Nanobody design against a Vibrionaceae outer membrane beta-barrel protein

The target is an outer membrane protein beta-barrel domain-containing protein from Vibrionaceae.

Target sequence: MKLVQKTLLVASLLSSTALYANALEGHRIGLGFNSTSIDDVAFDSKHSTSGFTLAYGYDINDIVGINLSLNKGSGSELIFDIDTSTFKFDTDIGYTFHMENASIKPYGVLGFAKFKEELSAFGQDVGKWDDSTIFIGVGTRATFNQHFYTDLRLDFMNLKDSGDNIFADQFSFTVGYKF

Starting nanobody, numbered sequentially along the chain: QVQLQESGGGLVQAGGSLTLSCAVSGLDLKSSAIGWFRQAPGKEREFVAAIRWFLGYRYYTDSVKGRFTISRDNAKNTVFLQMNSLKPEDTAVYYCAAVWFVPLDRIDRPDEYDYWGQGTQVTVSS

In silico complex, binder last:
Amino acid sequence: MKLVQKTLLVASLLSSTALYANALEGHRIGLGFNSTSIDDVAFDSKHSTSGFTLAYGYDINDIVGINLSLNKGSGSELIFDIDTSTFKFDTDIGYTFHMENASIKPYGVLGFAKFKEELSAFGQDVGKWDDSTIFIGVGTRATFNQHFYTDLRLDFMNLKDSGDNIFADQFSFTVGYKF
Amino acid sequence: QVQLQESGGGLVQAGGSLTLSCAVSGLDLKSSAIGWFRQAPGKEREFVAAIRWFLGYRYYTDSVKGRFTISRDNAKNTVFLQMNSLKPEDTAVYYCAAVWFVPLDRIDRPDEYDYWGQGTQVTVSS
């Protein structure tokens, strides 16, 4: 394929994608559950929390979406209560495969996360830490009848607490409405 | 019977380093906090650092931040205090202390700790 043909093909694909993608523009609001695995390699310790997710997204087109989410989690171990909170602002990039009454979009994620963990016992504060990081993730979003959606996501955060690397992997499942 | 045994004290030049150890027996450490306190002659005991065994949350008094590091060894039920950039003002008897539970706002209070070691002398010469 000649260079001019390759350039025209790329321009045509970008133009078609833009027009088609704008037709699939929309807002998403959703609720979900999350499970967070927290691994402090230096201390050879792992723990997890689970809880709920509030999600907002805006699909600019079939390829690019932007998202905000608040991911709350809790867990208990020994005498302690563990509470986590993760705020994310991210973009998802993927390709939407259209089917009869549904679409599926596998995607990658790049974004910013603010993570916080609080430890308490007997209703009293025991300790806390937080960090902000750039994170990556992967997921898939299925949309049914152009409105109802489900979303599976796995995000990978490399956080720091007093110089220690802490890996927080967050799985989430969200259902919601696109309008 | 709960026992705390400190070791690693000694004489060191200013700018030098020492590592103190606290071996703990007779106490289930999983929920416990272990603290280091020090007492210079004619002064009251003062808080240095503490570690909460669960998840390794750590606390330091301001005068040692960046110079001292508290850590633990799960297999040996031992807490360590790594002391770097030592100053003559760090000269004291260092005590290890333990308590089953203490909240964050009282972690630095000696009267909250139920078990105490015998102490180890740290002397920093100028």

All structures and binding outcomes here come from computational prediction, and none is measured in the lab.

Step 1. The first change is L104F in the binder's CDR3, where the leucine lies against target D125 and V126 and makes a backbone-to-backbone hydrogen bond with D125. Predicted affinity is essentially unchanged, and the starting design remains the parent sequence. Phenylalanine keeps the same contacts. The hydrogen bond uses only main-chain atoms, which may explain why a larger side chain adds nothing.

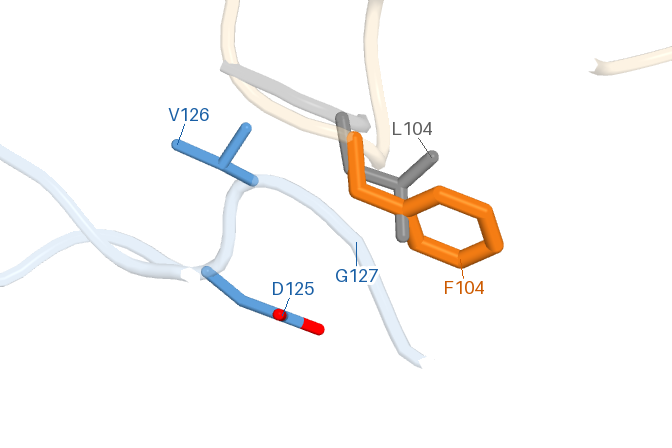
L104F beside target D125, V126 and G127, with the old side chain in gray, the new one in orange and target residues in blue. Here and below, any dashes link polar atoms that lie close in one sampled model; some don't hold up in repeat predictions, and the text doesn't count them.

Step 2. L55G/W100L/L104E alters CDR2 and CDR3 together. Binder L55 rests on target H47, W100 on target I79 and F122, and L104 on target D125 and V126. The modelled interface deteriorates sharply, and the changes are dropped. G55 only grazes the target, L100 has no stable contact, and E104 keeps the backbone bond while placing an acid near target D125. Lost hydrophobic packing and charge repulsion are both plausible causes, but their effects cannot be separated.

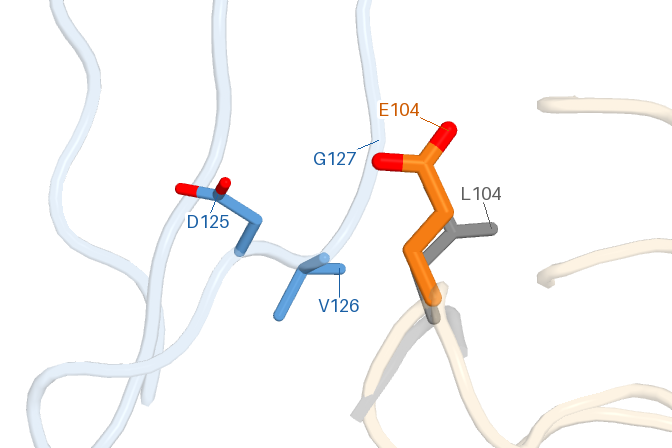
L104E with target D125, V126 and G127.

Step 3. Next comes F54L/G56S/R106F. In the binder's CDR2, F54 sits against target E77, L78, F80, I82 and L119, and G56 brushes target F43; in CDR3, R106 hardly reaches target Q124. The variant ranks lower, so the parent sequence stays. L54 gains a backbone hydrogen bond to target S45 but gives up I82 and L119, which binder L55 now touches. S56 meets target F43, and F106 finds no lasting partner. The smaller residue at 54 may contribute, though it is not tested alone.

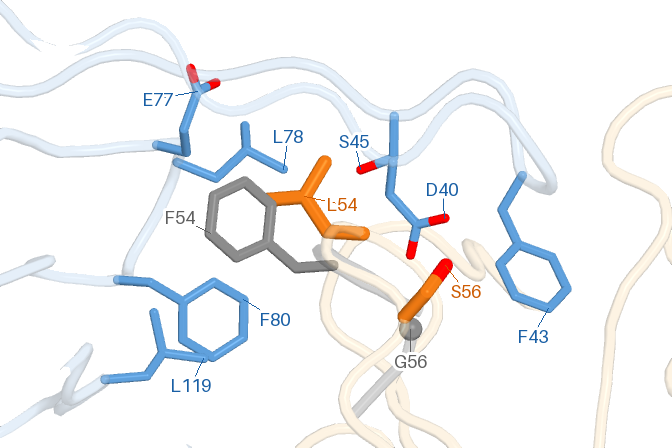
F54L and G56S among target D40, F43, S45, E77, L78, F80 and L119.

Step 4. Y59R replaces a CDR2 tyrosine that hydrogen-bonds to the backbone of target V126. This is predicted to weaken binding and is not kept. Arginine can also donate hydrogen bonds, yet R59 makes no consistent contact. The rigid ring probably holds the tyrosine hydroxyl in a position that a flexible side chain does not maintain.

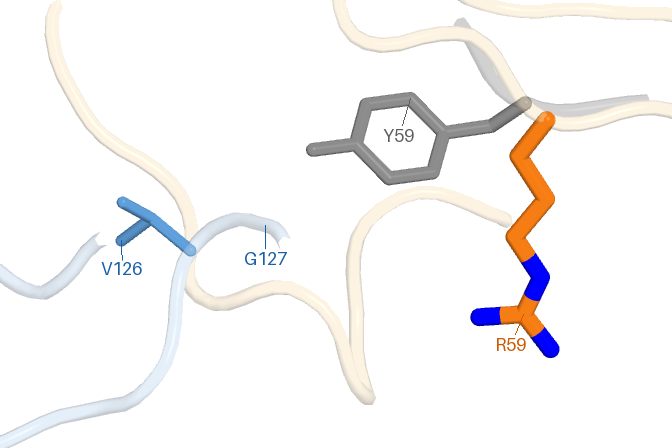
Y59R near target V126 and G127.

Step 5. F54P changes only the CDR2 phenylalanine that spans target E77, L78, F80, I82 and L119. The design underperforms in silico and is set aside. P54 retains E77 and F80 but loses the aliphatic L78, I82 and L119. Proline is likely too small to cover this hydrophobic patch, and it may also constrain the loop.

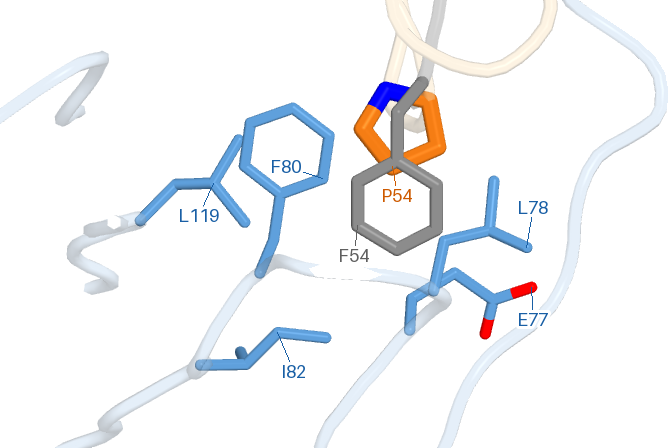
F54P with target E77, L78, F80, I82 and L119.

Step 6. G56R/F101Y/L104A spans CDR2 and CDR3. Binder G56 is only marginally in contact with target F43, F101 lies on target I79, A121, F122 and V126, and L104 pairs with target D125 and touches V126. The modelled interface improves, and this variant becomes the parent sequence. R56 forms salt bridges with target D40 and D164, hydrogen-bonds to the D161 backbone, and lies along F43 and I166. Y101 keeps most of the ring's packing and adds hydrogen bonds to target Q124 and the A121 backbone. A104 preserves the leucine's contacts. A positive charge among aspartates and a well-placed hydroxyl could each help, but no single change can be credited.

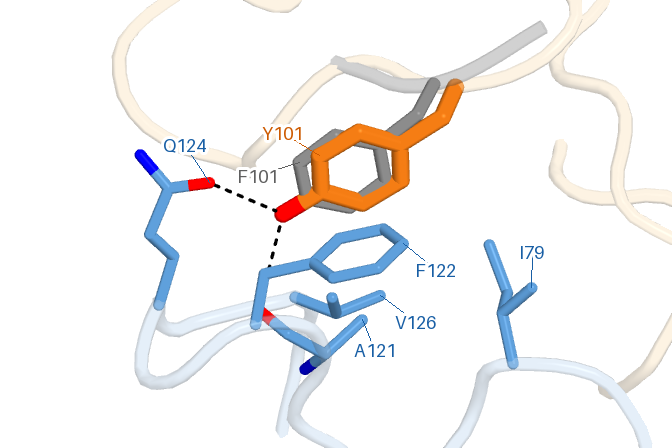
F101Y with target I79, A121, F122, Q124 and V126.

Step 7. Y57L substitutes the CDR2 tyrosine that hydrogen-bonds to target E117 and lies across L119, G127, K128 and W129. Predicted affinity decreases, leaving the step 6 design as the parent sequence. L57 reaches only target V126 and G127. Leucine is hydrophobic but has neither a broad ring nor a hydroxyl, and this strand surface appears to use both.

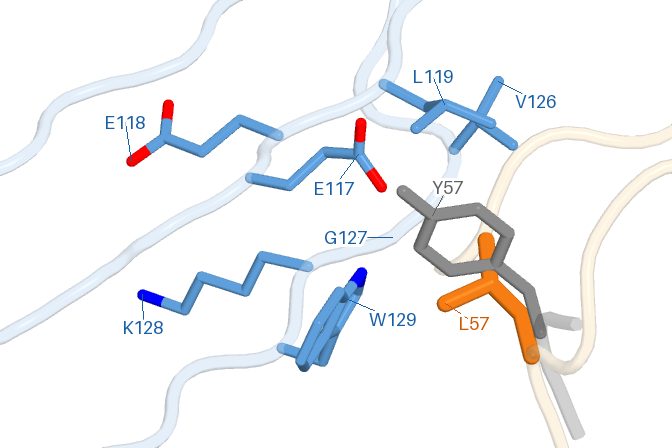
Y57L against target E117, L119, V126, G127, K128 and W129.

Step 8. Y101I changes the CDR3 residue that covers target I79, A121 and F122 and hydrogen-bonds to Q124 and the A121 backbone. The variant ranks far lower and is discarded. I101 still touches I79 and F122, but the hydrogen bonds and the A121 packing disappear. Since phenylalanine also reaches A121, the loss probably reflects the missing ring as well as the missing hydroxyl.

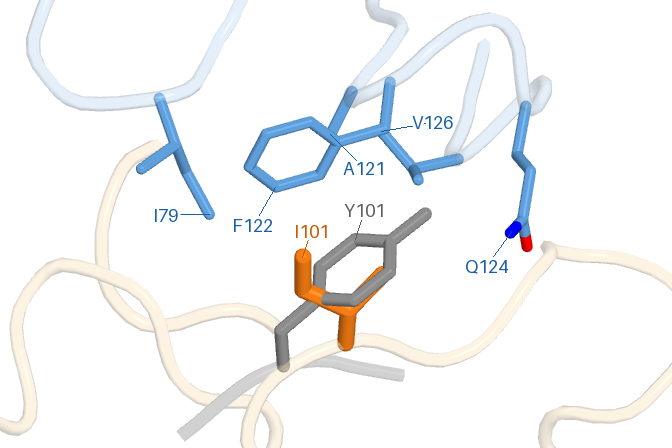
Y101I with target I79, A121, F122, Q124 and V126.

Step 9. I51L exchanges isomers at the start of CDR2, where isoleucine contacts F43 in a helical segment of the target. The modelled interface deteriorates, and I51 is retained. L51 no longer holds a contact with the target, and binder F54 loses target L119 as binder L55 picks it up. With size and hydrophobicity matched, the position of the branch seems to matter, perhaps also for the shape of the loop.

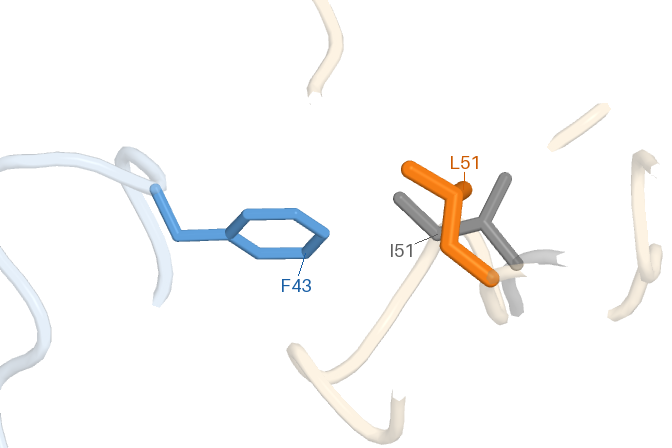
I51L next to target F43.

Step 10. L55F puts an aromatic ring in place of the CDR2 leucine that leans on target H47. It underperforms the parent sequence in silico and is not adopted. F55 keeps H47 and extends to target E77, F80, I82 and L119, while binder F54 loses F80, I82 and L119. The neighboring rings appear to compete for one patch, so the new contacts largely come at the expense of existing ones.

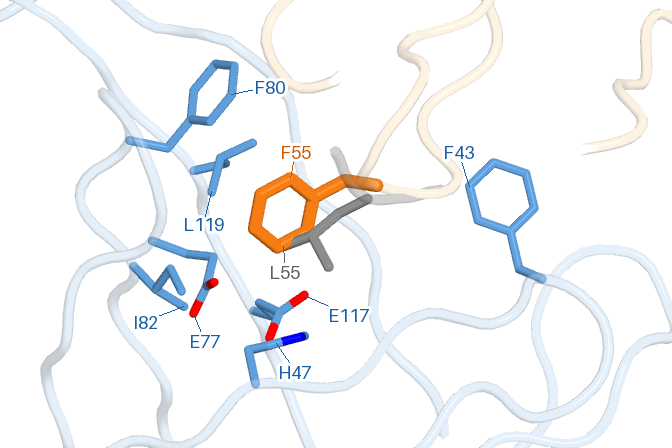
L55F among target H47, E77, F80, I82 and L119.

Step 11. P103W replaces the CDR3 proline that sits against target Q124. Predicted affinity decreases steeply, and the proline stays. W103 keeps Q124 and adds target F122, but in CDR2, binder R52 loses its hydrogen bond to the target V126 backbone and binder R56 loses its salt bridge to target D164. Added bulk, or the loss of proline's rigidity, may disturb how the binder sits well beyond the changed position.

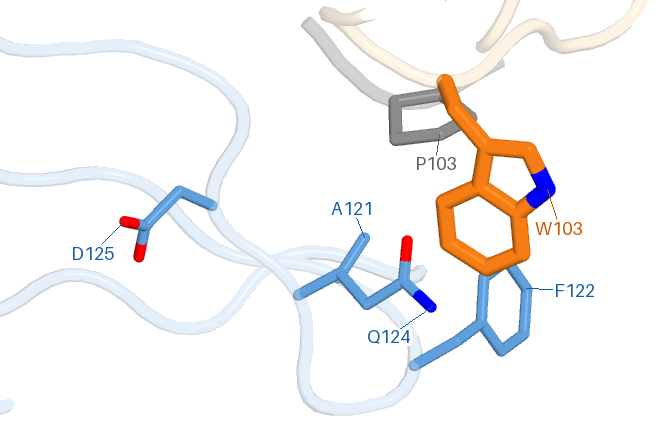
P103W with target A121, F122, Q124 and D125.

Step 12. F54M places a flexible, nonpolar side chain where the CDR2 ring meets target E77, L78, F80, I82 and L119. The change is predicted to weaken binding, and the parent sequence stands. M54 holds on to L78 alone. Hydrophobicity by itself seems insufficient, as the patch apparently suits a flat, rigid ring.

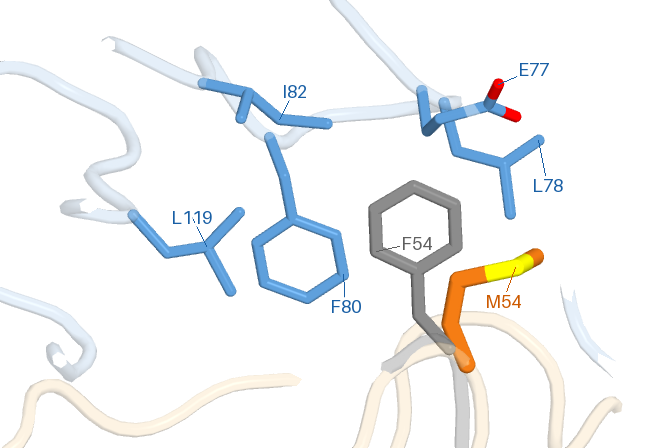
F54M with target E77, L78, F80, I82 and L119.

Step 13. F54Q introduces a polar amide at the same position, in place of the ring bridging target E77, L78, F80, I82 and L119. This design ranks lower and is dropped. Q54 touches L78 and makes a backbone hydrogen bond to target S45, which evidently does not make up for the lost packing. Leucine, proline, methionine and glutamine all cover less of the patch than phenylalanine, suggesting a shared cause.

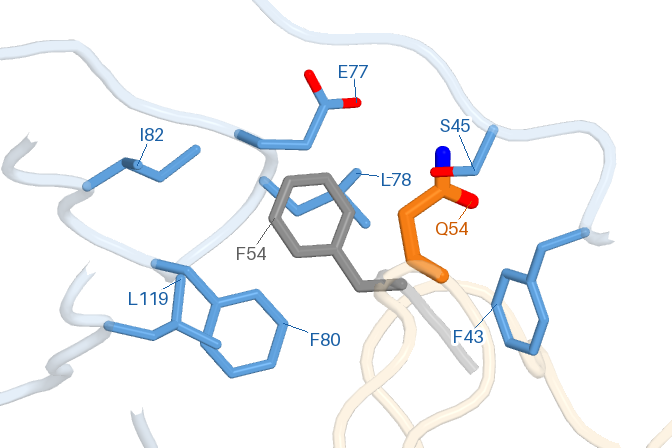
F54Q with target S45, E77, L78, F80, I82 and L119.

Step 14. Y57D puts a short acid in place of the CDR2 tyrosine that bonds to target E117 and covers L119 and G127 through W129. The modelled interface deteriorates severely, so Y57 remains. D57 has no persistent contact, and the binder shifts on the target, with binder R52 losing its packing on target V126. Like leucine, aspartate lacks the ring and hydroxyl. Repulsion from target E117 may explain why its penalty is larger.

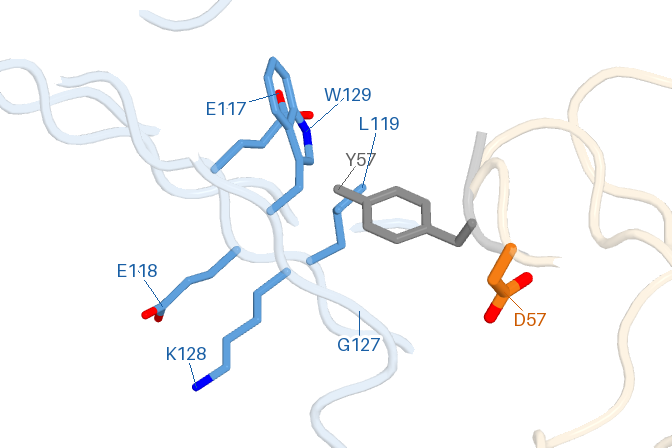
Y57D near target E117, L119, G127, K128 and W129.

Step 15. L55I moves the branch point of the CDR2 side chain resting on target H47. The variant underperforms in silico and is not carried forward. I55 still touches H47, and binder F54 gains a backbone hydrogen bond to target S45, so the contacts do not explain the decline.

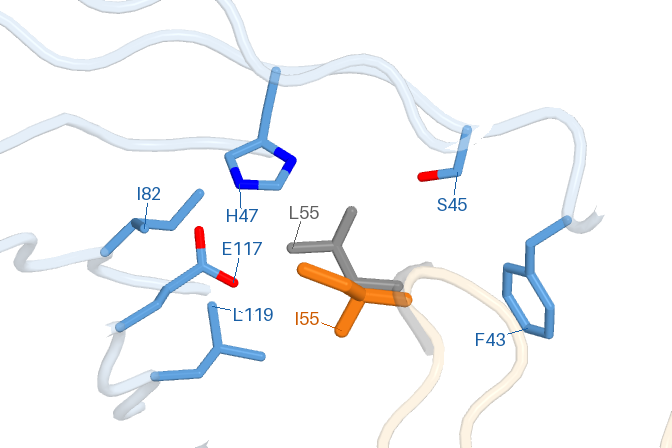
L55I with target F43, S45, H47, I82 and L119.

Step 16. R58H replaces a CDR2 arginine that forms a salt bridge with target D164. Predicted affinity increases, and this design becomes the parent sequence. H58 hydrogen-bonds to target D161. Binder R56 loses some packing on target D40 and I166 but is salt-bridged to D40, D161 and D164. With R56 already serving this acidic cluster, a compact, mostly neutral histidine may fit better than a second arginine.

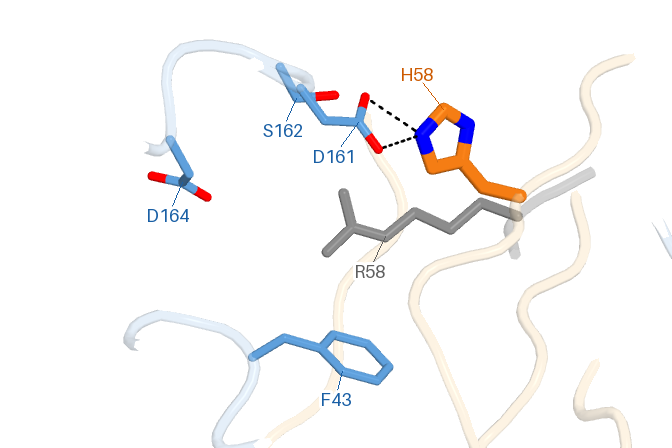
R58H with target F43, D161, S162 and D164.

Step 17. L55S exchanges the CDR2 leucine on target H47 for a small polar residue. It is predicted to weaken binding substantially, and the parent sequence is kept. S55 loses H47 and only skims target F43 and L119. Hydrogen bonds also vanish between binder Y57 and target E117, binder H58 and target D161, and binder framework N74 and target D44. Given the results with phenylalanine and isoleucine, leucine's particular size and shape may help seat the whole loop.

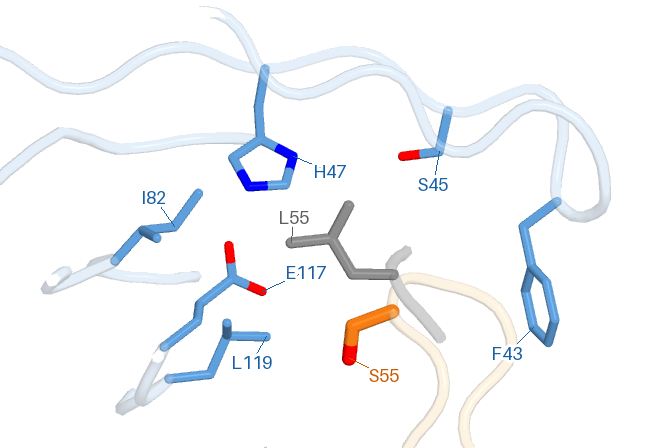
L55S with target F43, S45, H47, I82 and L119.

The best design overall is the one from step 16, carrying G56R/R58H/F101Y/L104A. It ranks higher than the starting nanobody, and its interface is predicted with confidence.

Final sequence: QVQLQESGGGLVQAGGSLTLSCAVSGLDLKSSAIGWFRQAPGKEREFVAAIRWFLRYHYYTDSVKGRFTISRDNAKNTVFLQMNSLKPEDTAVYYCAAVWYVPADRIDRPDEYDYWGQGTQVTVSS

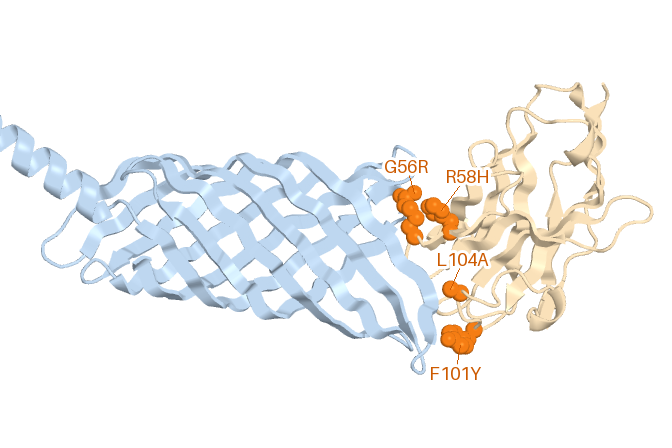
The final complex, with the target in pale blue, the binder in pale orange and side chains that differ from the start as orange spheres.

Against this target, the predictions favor an interface carried by aromatic residues in CDR2 and CDR3. Binder position 54 prefers phenylalanine over the patch formed by target L78, F80, I82 and L119. Position 57 prefers tyrosine, which covers target G127 through W129 and bonds to E117, and Y59 supplies a hydrogen bond to the target V126 backbone. Position 101 favors a ring against target I79, A121 and F122, with tyrosine adding hydrogen bonds. W100 shares that surface, though it is never changed alone.

At the acidic cluster of target D40, D161 and D164, the preferred design pairs arginine at binder position 56, introduced alongside other changes, with histidine at 58. Shape appears to matter at binder I51 on target F43, L55 on H47 and P103 on Q124. Position 104 is more permissive, keeping its backbone bond to target D125 with every side chain tried.

The predictions argue against removing the rings at binder positions 54, 57, 59 and 101, placing an acid near target E117, making position 55 small and polar, or adding bulk at 55 or 103, where new contacts come at the cost of established ones.